# Shaping a minibinder for a DUF7344 protein

The target, a DUF7344 domain-containing protein from Halobacteriales: MDRVMDILANRHRRLMVLSLKRGGVETETDLMFRSSGREEAEMALRHTHLPKLEEAGYIEWNRETGEVSKGSRFDEIEPILELIENHSDELPPGWP

The starting minibinder, 63 residues long: MSDESRREMAERLRRFKRVMARFREEIDRRYGGSPKGPYYRRALRELAKLMREAAELARRRER

This is the structural model for those sequences.
């Protein structure tokens, strides 16, 4: 049930869902660019972060096109993301 | 820990407490009579723990 905290505990996952909230759609290419192109970060994105978000129902991930969009359960985290966005300049270092 | 670092930590904690209080007030306003209220309050409590841990880690890296 409380998969929200598992997802939001990692900064990369937080930034991904915040970006989806604002834009609604991302691509793997854009997400890889934000991870500074490091091989370890790209592997973690594909093999850990995107699968975790998909498994939680927060994203839909088309592995053939690379598109990432809001999943059927995205509304569960949206109120928390809204609060984070509205107070982003008051959060501790490393947040959002 | 230096006196400067301790003052910075105290200020960050005060600011953080004000932010978490505002989050709680917003959730209470939106969900105060709803079954979802307790759920979001718990989520905020856990989020506060993660943010507090991040602030403490950042302070230690400044040493």
């Amino acid at each position: 049930m409380d998969r929200v905290m598992d997802i939001l505990a990692n900064r990369h996952r937080r930034l991904m869902v915040l970006s989806l909230k604002r834009g609604g759609v991302e691509t793997e290419t854009d997400l890889m660019f934000r991870s500074s192109g490091r091989e370890e970060a790209e592997m973690a994105l594909r093999h850990t972060h995107l699968p975790k978000l998909e498994e939680a129902g927060y994203i839909e991930w088309n592995r053939e096109t690379g598109e990432v969009s809001k999943g059927s359960r995205f509304d569960e985290i949206e109120p928390i993301l809204e609060l984070i966005e509205n107070h982003s300049d008051e959060l501790p270092p490393g947040w959002p | 820990m230096s006196d400067e670092s301790r003052r910075e930590m105290a200020e960050r904690l005060r600011r953080f407490k004000r932010v978490m209080a505002r989050f709680r007030e917003e959730i209470d306003r939106r969900y105060g009579g709803s079954p979802k209220g307790p759920y979001y309050r718990r989520a905020l409590r856990e989020l506060a723990k993660l943010m507090r841990e991040a602030a403490e880690l950042a302070r230690r890296r400044e040493r």

The site joins the target's N-terminal residues, including Met1 and Met5, to a helical stretch running through Pro79, Leu83 and His87, and a loop bearing Glu90 and Trp95. Two binder helices lie against it.

All structures and binding outcomes here come from computation, not measurement. Every swap is made in the binder, and each variant is compared with the parent sequence, the best design up to that point.

## The binder's loop and first helix

Does P35A improve recognition of the target? No, predicted recognition worsens. Binder Pro35 sits in the loop between the helices with no lasting target contact, and the variant cannot be placed reliably. Contacts do not explain this, though proline's rigidity may help position the helices.

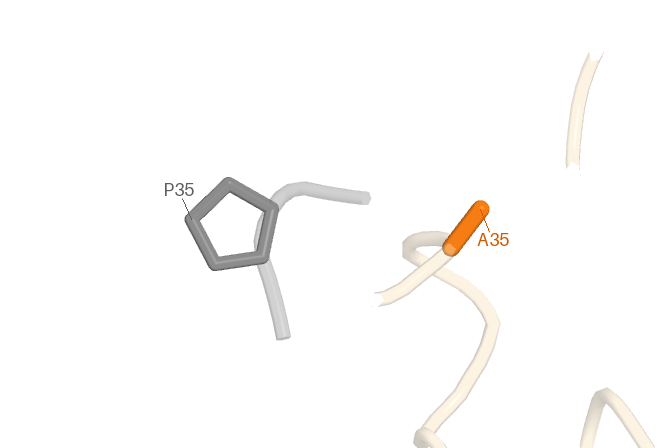
P35A overlaid on the parent's pose, with the old side chain gray and the new orange; target residues, blue in other close-ups, are too distant to appear. In every panel, a dashed line is a polar contact in that particular model; the text follows the consensus of the predictions, so the two can differ.

Does the variant with F23L and A58M bind less well than the parent sequence? Yes, it is predicted to. In the parent, Phe23 rests on target Leu83 and His87, and second-helix Ala58 on target Pro93. The variant's placement is uncertain, and either the lost aromatic ring or the bulkier methionine could be responsible.

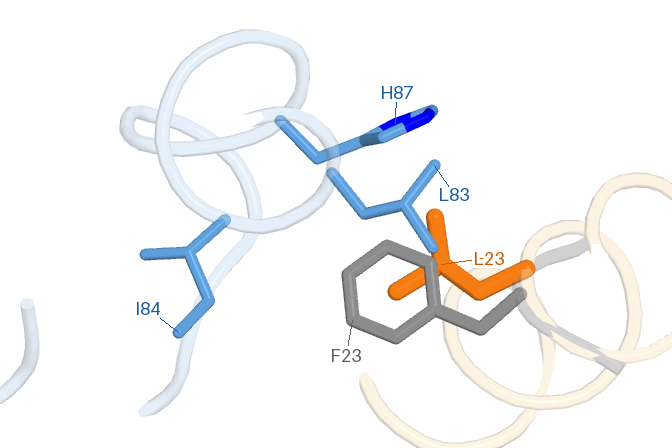
F23L beside target Leu83, Ile84 and His87.

Should I expect E26K with R29A to leave binding intact, or change it? Expect it to stay about the same. Binder Lys26 lies against target Leu83 as Glu26 does, probably through its carbon stem, and position 29 has no lasting contact either way. Neither swap is kept.

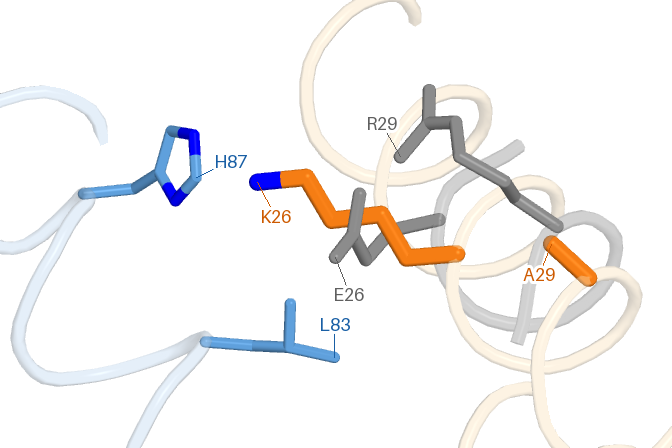
E26K and R29A with target Leu83 and His87.

Would you expect Y31R to destabilise the complex? Yes, the modelled complex is less stable. Binder Tyr31 only grazes target Pro79, yet the arginine variant has no dependable bound arrangement. The ring may support the end of the binder's first helix.

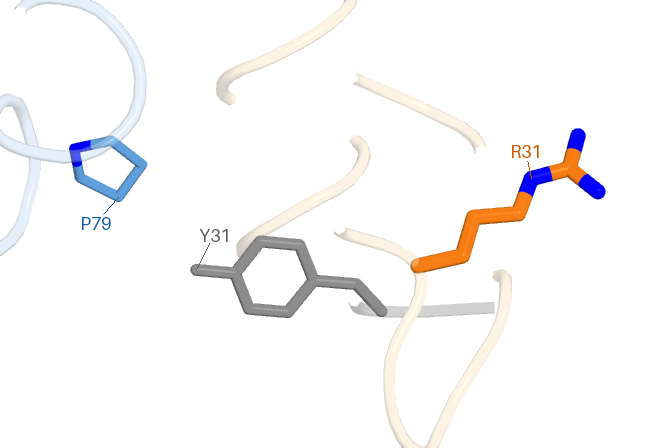
Y31R overlaid on the parent's pose, near target Pro79.

True or false: Y31L weakens binding. True, predicted binding is weaker, and the binder's position again becomes uncertain. With leucine and arginine both falling short, tyrosine's shape or hydroxyl may matter beyond its light touch on target Pro79.

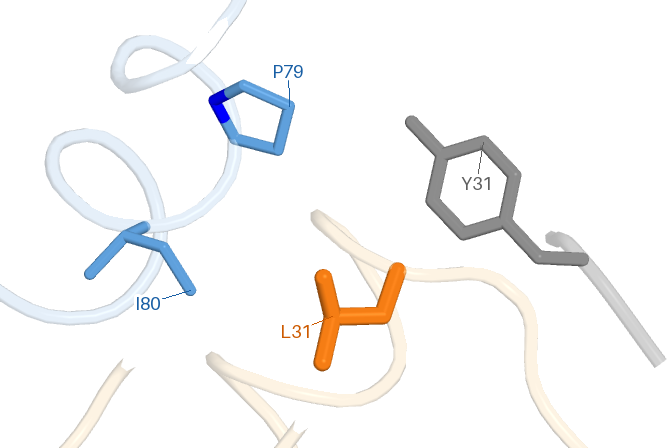
Y31L overlaid on the parent's pose, near target Pro79 and Ile80.

Could you say whether E26F is favourable for binding? It is predicted to be unfavourable. Binder Glu26 meets target Leu83, a plausible partner for phenylalanine, but no convincing complex emerges. Since lysine is tolerated, this position may prefer a flexible chain with a polar tip.

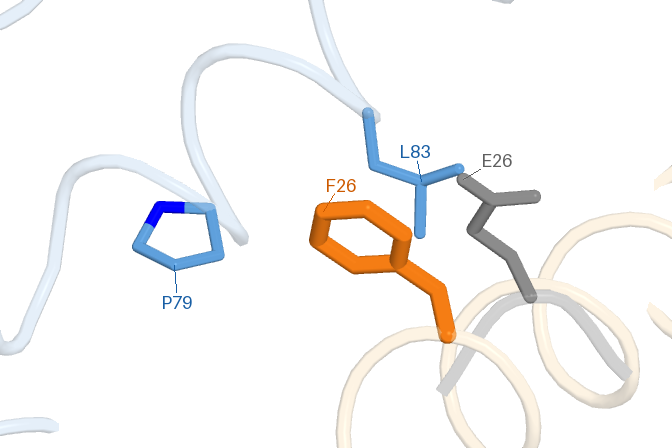
E26F beside target Pro79 and Leu83.

Does E26W confer better recognition? No, computed recognition worsens. The binder's contact with target Leu83 gives way to an uncertain placement, as with phenylalanine, suggesting that large rings suit position 26 poorly.

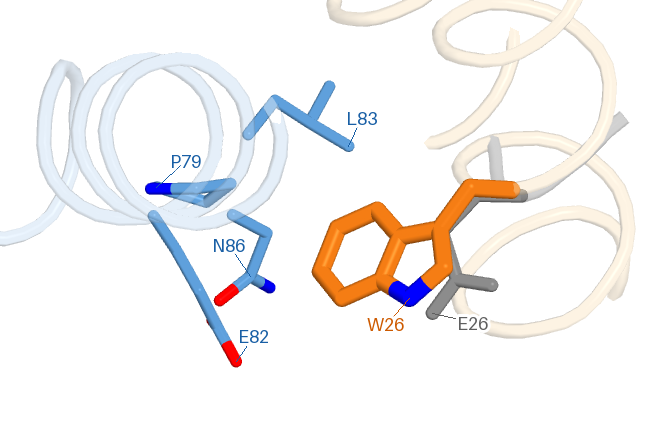
E26W with target Pro79, Glu82, Leu83 and Asn86.

## Hydrophobic and charged contacts across both helices

Does the variant with Y31R and L50E bind less well than the parent sequence? Yes, predicted binding drops, with no clear bound arrangement. Binder Leu50 nestles against target Met5, Ala9 and Trp95, where burying a charge would probably be costly. However, Y31R is harmful alone, so the share due to L50E is unknown.

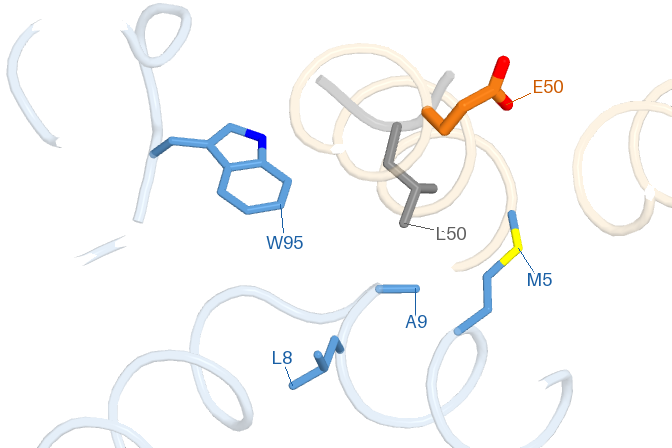
L50E among target Met5, Leu8, Ala9 and Trp95.

Should I expect I27V with Y39E to change binding? Yes, expect a change for the worse. Binder Ile27 touches target Leu83 and binder Tyr39 touches target Met1, whereas the variant cannot be positioned reliably. Both swaps remove nonpolar surface, so either may loosen the fit.

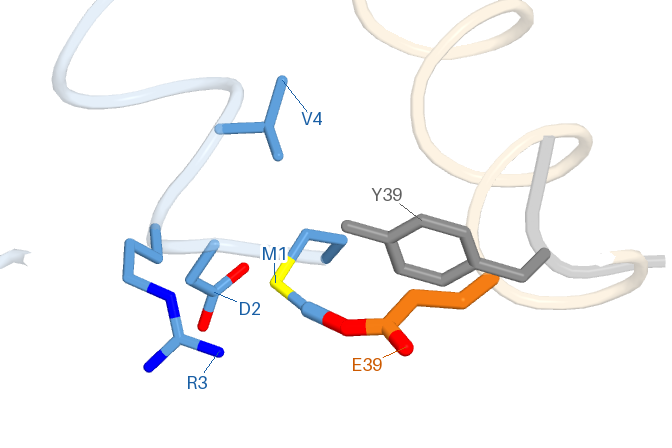
Y39E beside target Met1, Asp2, Arg3 and Val4.

Would you expect R22L to destabilise the complex? Yes, it is predicted to, and the bound arrangement becomes doubtful. Binder Arg22 leans on target His87 and forms a salt bridge with target Glu90. Leucine cannot pair with that charge, a likely reason for the decline.

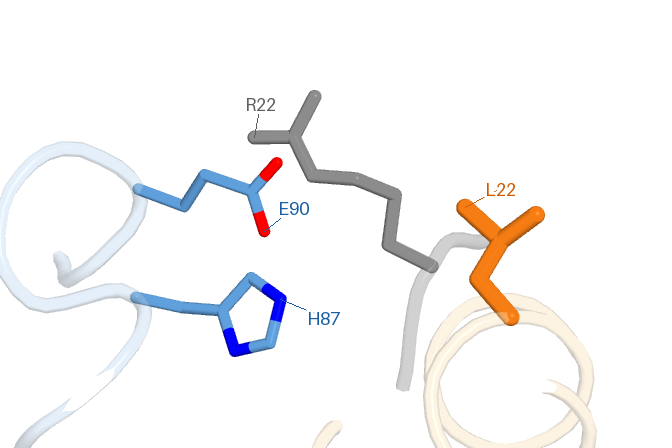
R22L beside target His87 and Glu90.

True or false: L44V with L47R makes a weaker binder. True, modelled binding weakens and no trustworthy placement remains. Binder Leu44 brushes target Ile80 and Leu83, while binder Leu47 rests on target Trp95. A charge in this hydrophobic area may be the problem, but valine also favours helices less than leucine does.

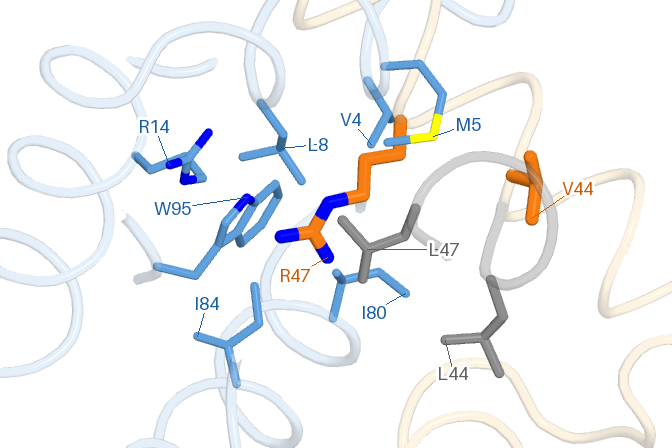
L47R and L44V overlaid on the parent's pose, with target Val4, Met5, Leu8, Arg14, Ile80, Ile84 and Trp95.

May I ask whether R30Y with L47Y is favourable? The prediction is unfavourable, with the variant's contacts unresolved. Tyrosine cannot replace binder Arg30's salt bridge to target Glu82, and at position 47 it may crowd target Trp95. The effects cannot be separated.

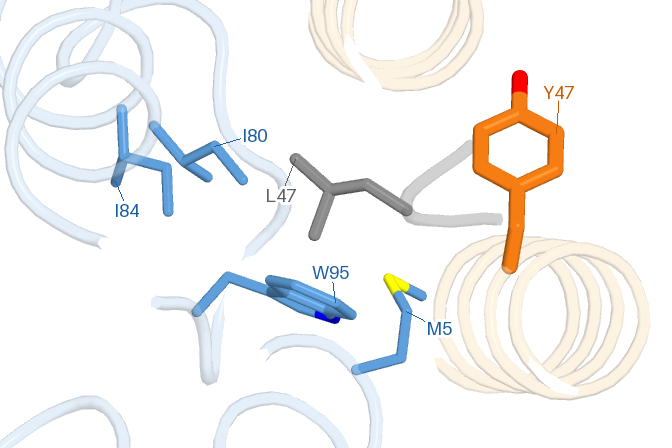
L47Y among target Met5, Ile80, Ile84 and Trp95.

## Around target His87, Trp95 and Glu76

Does R22K with A54S improve recognition? Yes, predicted recognition improves greatly, and this variant becomes the parent sequence. Binder Lys22 keeps arginine's contact with target His87 and its salt bridge to target Glu90. Where binder Ala54 only skims target Pro93 and Trp95, Ser54 sits against Trp95 and hydrogen bonds to it.

Elsewhere, binder Phe16 reaches target Pro92, and binder Glu26 and Tyr39 gain hydrogen bonds to target His87 and Glu76, respectively. Binder Ala58 loses target Pro93. Serine's small hydroxyl-bearing side chain is a tempting explanation for the gain, but neither swap is tested alone.

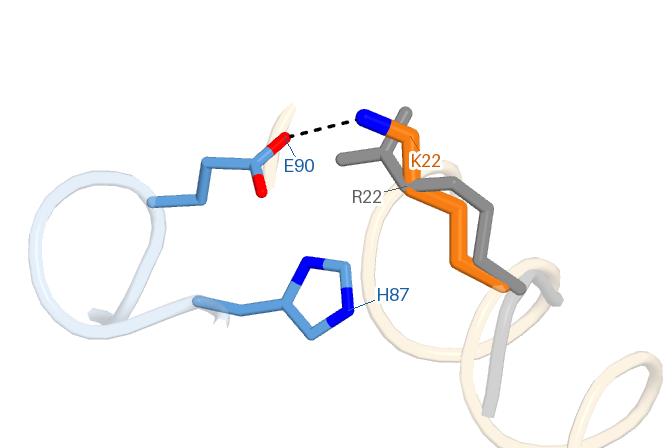
R22K beside target His87 and Glu90.

Does the variant with R30W and L50W bind less well than this parent sequence? Yes, far less well in the prediction, which finds no settled placement. Binder Arg30's pairing with target Glu82 is removed, and tryptophan may be too large where binder Leu50 fits against target Met5, Leu8, Ala9 and Trp95. Either could account for the loss.

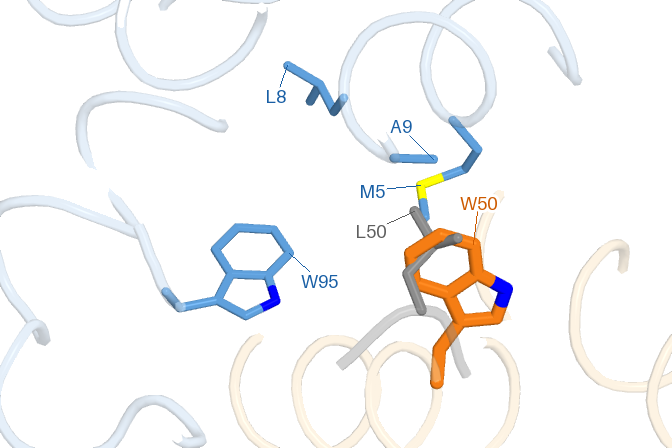
L50W among target Met5, Leu8, Ala9 and Trp95.

Should I expect I27T with Y40E to leave binding intact? No, expect it to become far worse. In the parent, Ile27 covers target Leu83, while Tyr40 lies on target Pro79 and Ile80 and hydrogen bonds to the backbone of target Glu76. The variant has no reliable fit, perhaps because both replacements are smaller and more polar.

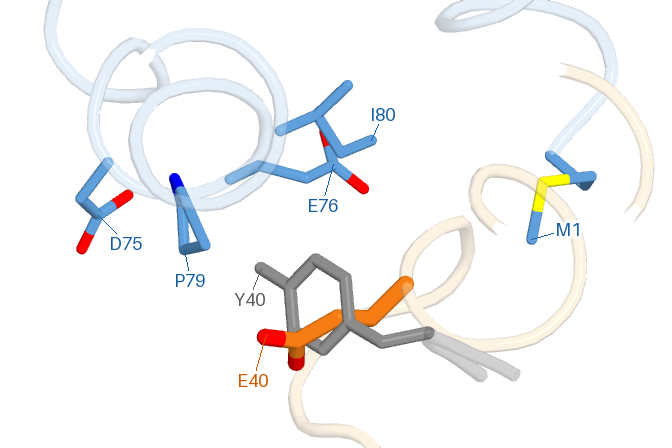
Y40E overlaid on the parent's pose, with target Met1, Asp75, Glu76, Pro79 and Ile80.

Would you expect K22L to destabilise the complex? Yes, the modelled complex is greatly destabilised. Binder Leu22 keeps neither lysine's contact with target His87 nor its bridge to target Glu90. Binder Glu26 also loses its hydrogen bond, and binder Tyr40 lets go of target Ile80 and the Glu76 backbone. Binder Tyr39 picks up that backbone and binder Ala58 regains target Pro93, apparently without compensating. Together with R22L, this suggests that position 22 needs a positive charge.

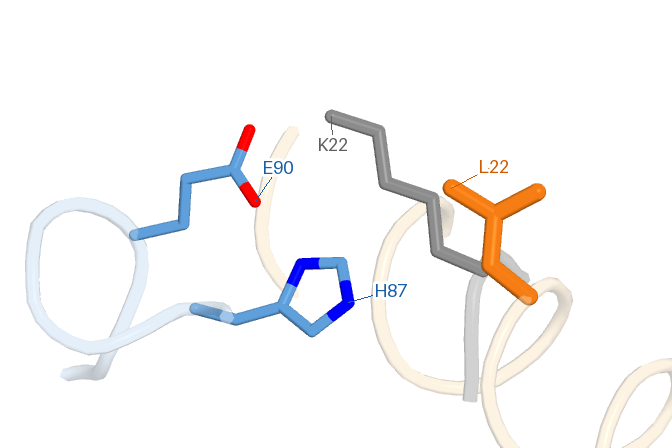
K22L beside target His87 and Glu90.

True or false: E26M makes a weaker binder. True, predicted binding is much weaker. Binder Met26 still touches target Leu83 but loses the hydrogen bond to target His87, from which binder Val19 and Lys22 also disengage. In this parent, glutamate's polar tip seems to organise the contacts around the histidine.

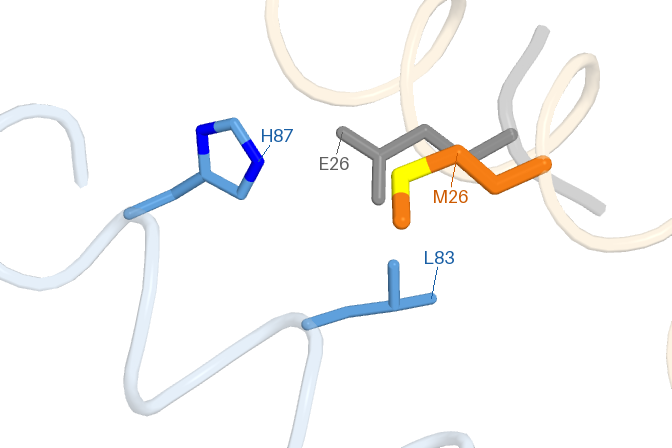
E26M beside target Leu83 and His87.

Could you tell me whether V19L is favourable? Yes, predicted binding improves, and the swap joins the parent sequence. On the first helix, Leu19 keeps valine's contacts with target His87 and Glu90 and also reaches target Leu91, while binder Glu26 settles against His87. The longer hydrophobic side chain probably fills space that valine leaves open.

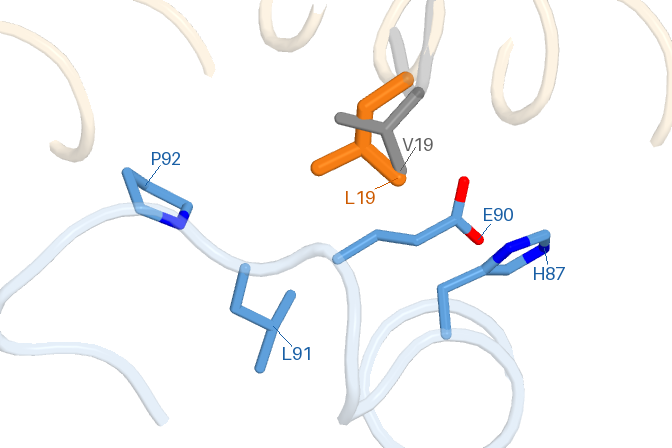
V19L with target His87, Glu90, Leu91 and Pro92.

Does E26H with L50Y improve recognition? No, computed recognition is far worse. Binder His26 keeps target Leu83 but loses target His87, and binder Tyr50 keeps target Met5, Ala9 and Trp95 but loses Leu8. Although binder Leu44 gains target Ile80, binder Lys22 leaves His87, and binder Arg30 and Tyr39 lose their polar links to target Glu82 and Glu76. Either swap may be shifting the whole interface.

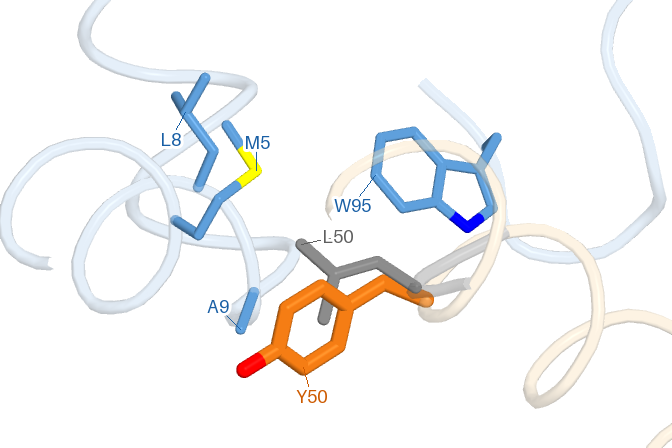
L50Y among target Met5, Leu8, Ala9 and Trp95.

## The whole interface

The best design carries V19L, R22K and A54S, has a confidently modelled interface, and is predicted to bind far better than the start: MSDESRREMAERLRRFKRLMAKFREEIDRRYGGSPKGPYYRRALRELAKLMRESAELARRRER

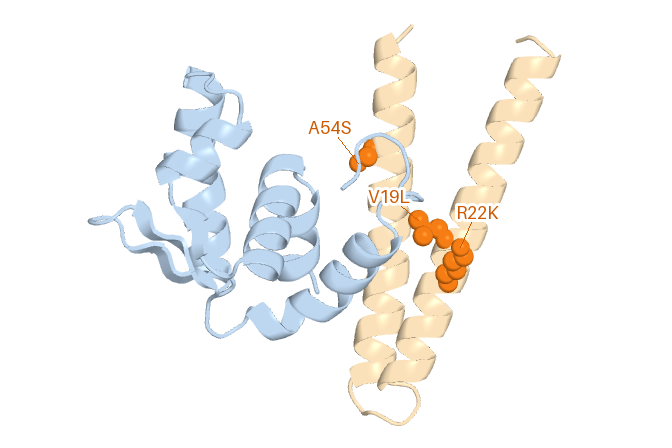
The final complex, with the target pale blue, the binder pale orange and the side chains changed by V19L, R22K and A54S as orange spheres.

What does this target want from a binder? On the first helix, the predictions favour leucine at 19 to reach target Leu91, a positive charge at 22 for target Glu90, and glutamate at 26 to hydrogen bond with target His87. They also favour keeping binder Tyr31 and the loop's Pro35, despite little or no direct contact.

Other preferences rest on paired swaps and are less certain. These include binder Phe23 and Ile27 over target Leu83, binder Arg30 opposite target Glu82, and tyrosines at 39 and 40 near target Met1, Glu76 and Pro79. Around target Trp95, the predictions favour leucines at 47 and 50 and a small hydrogen-bonding serine at 54.

The changes to avoid, on these predictions, are removing the charge at 22 and placing hydrophobic or aromatic side chains at 26. More tentatively, avoid charges or large rings at 47 and 50.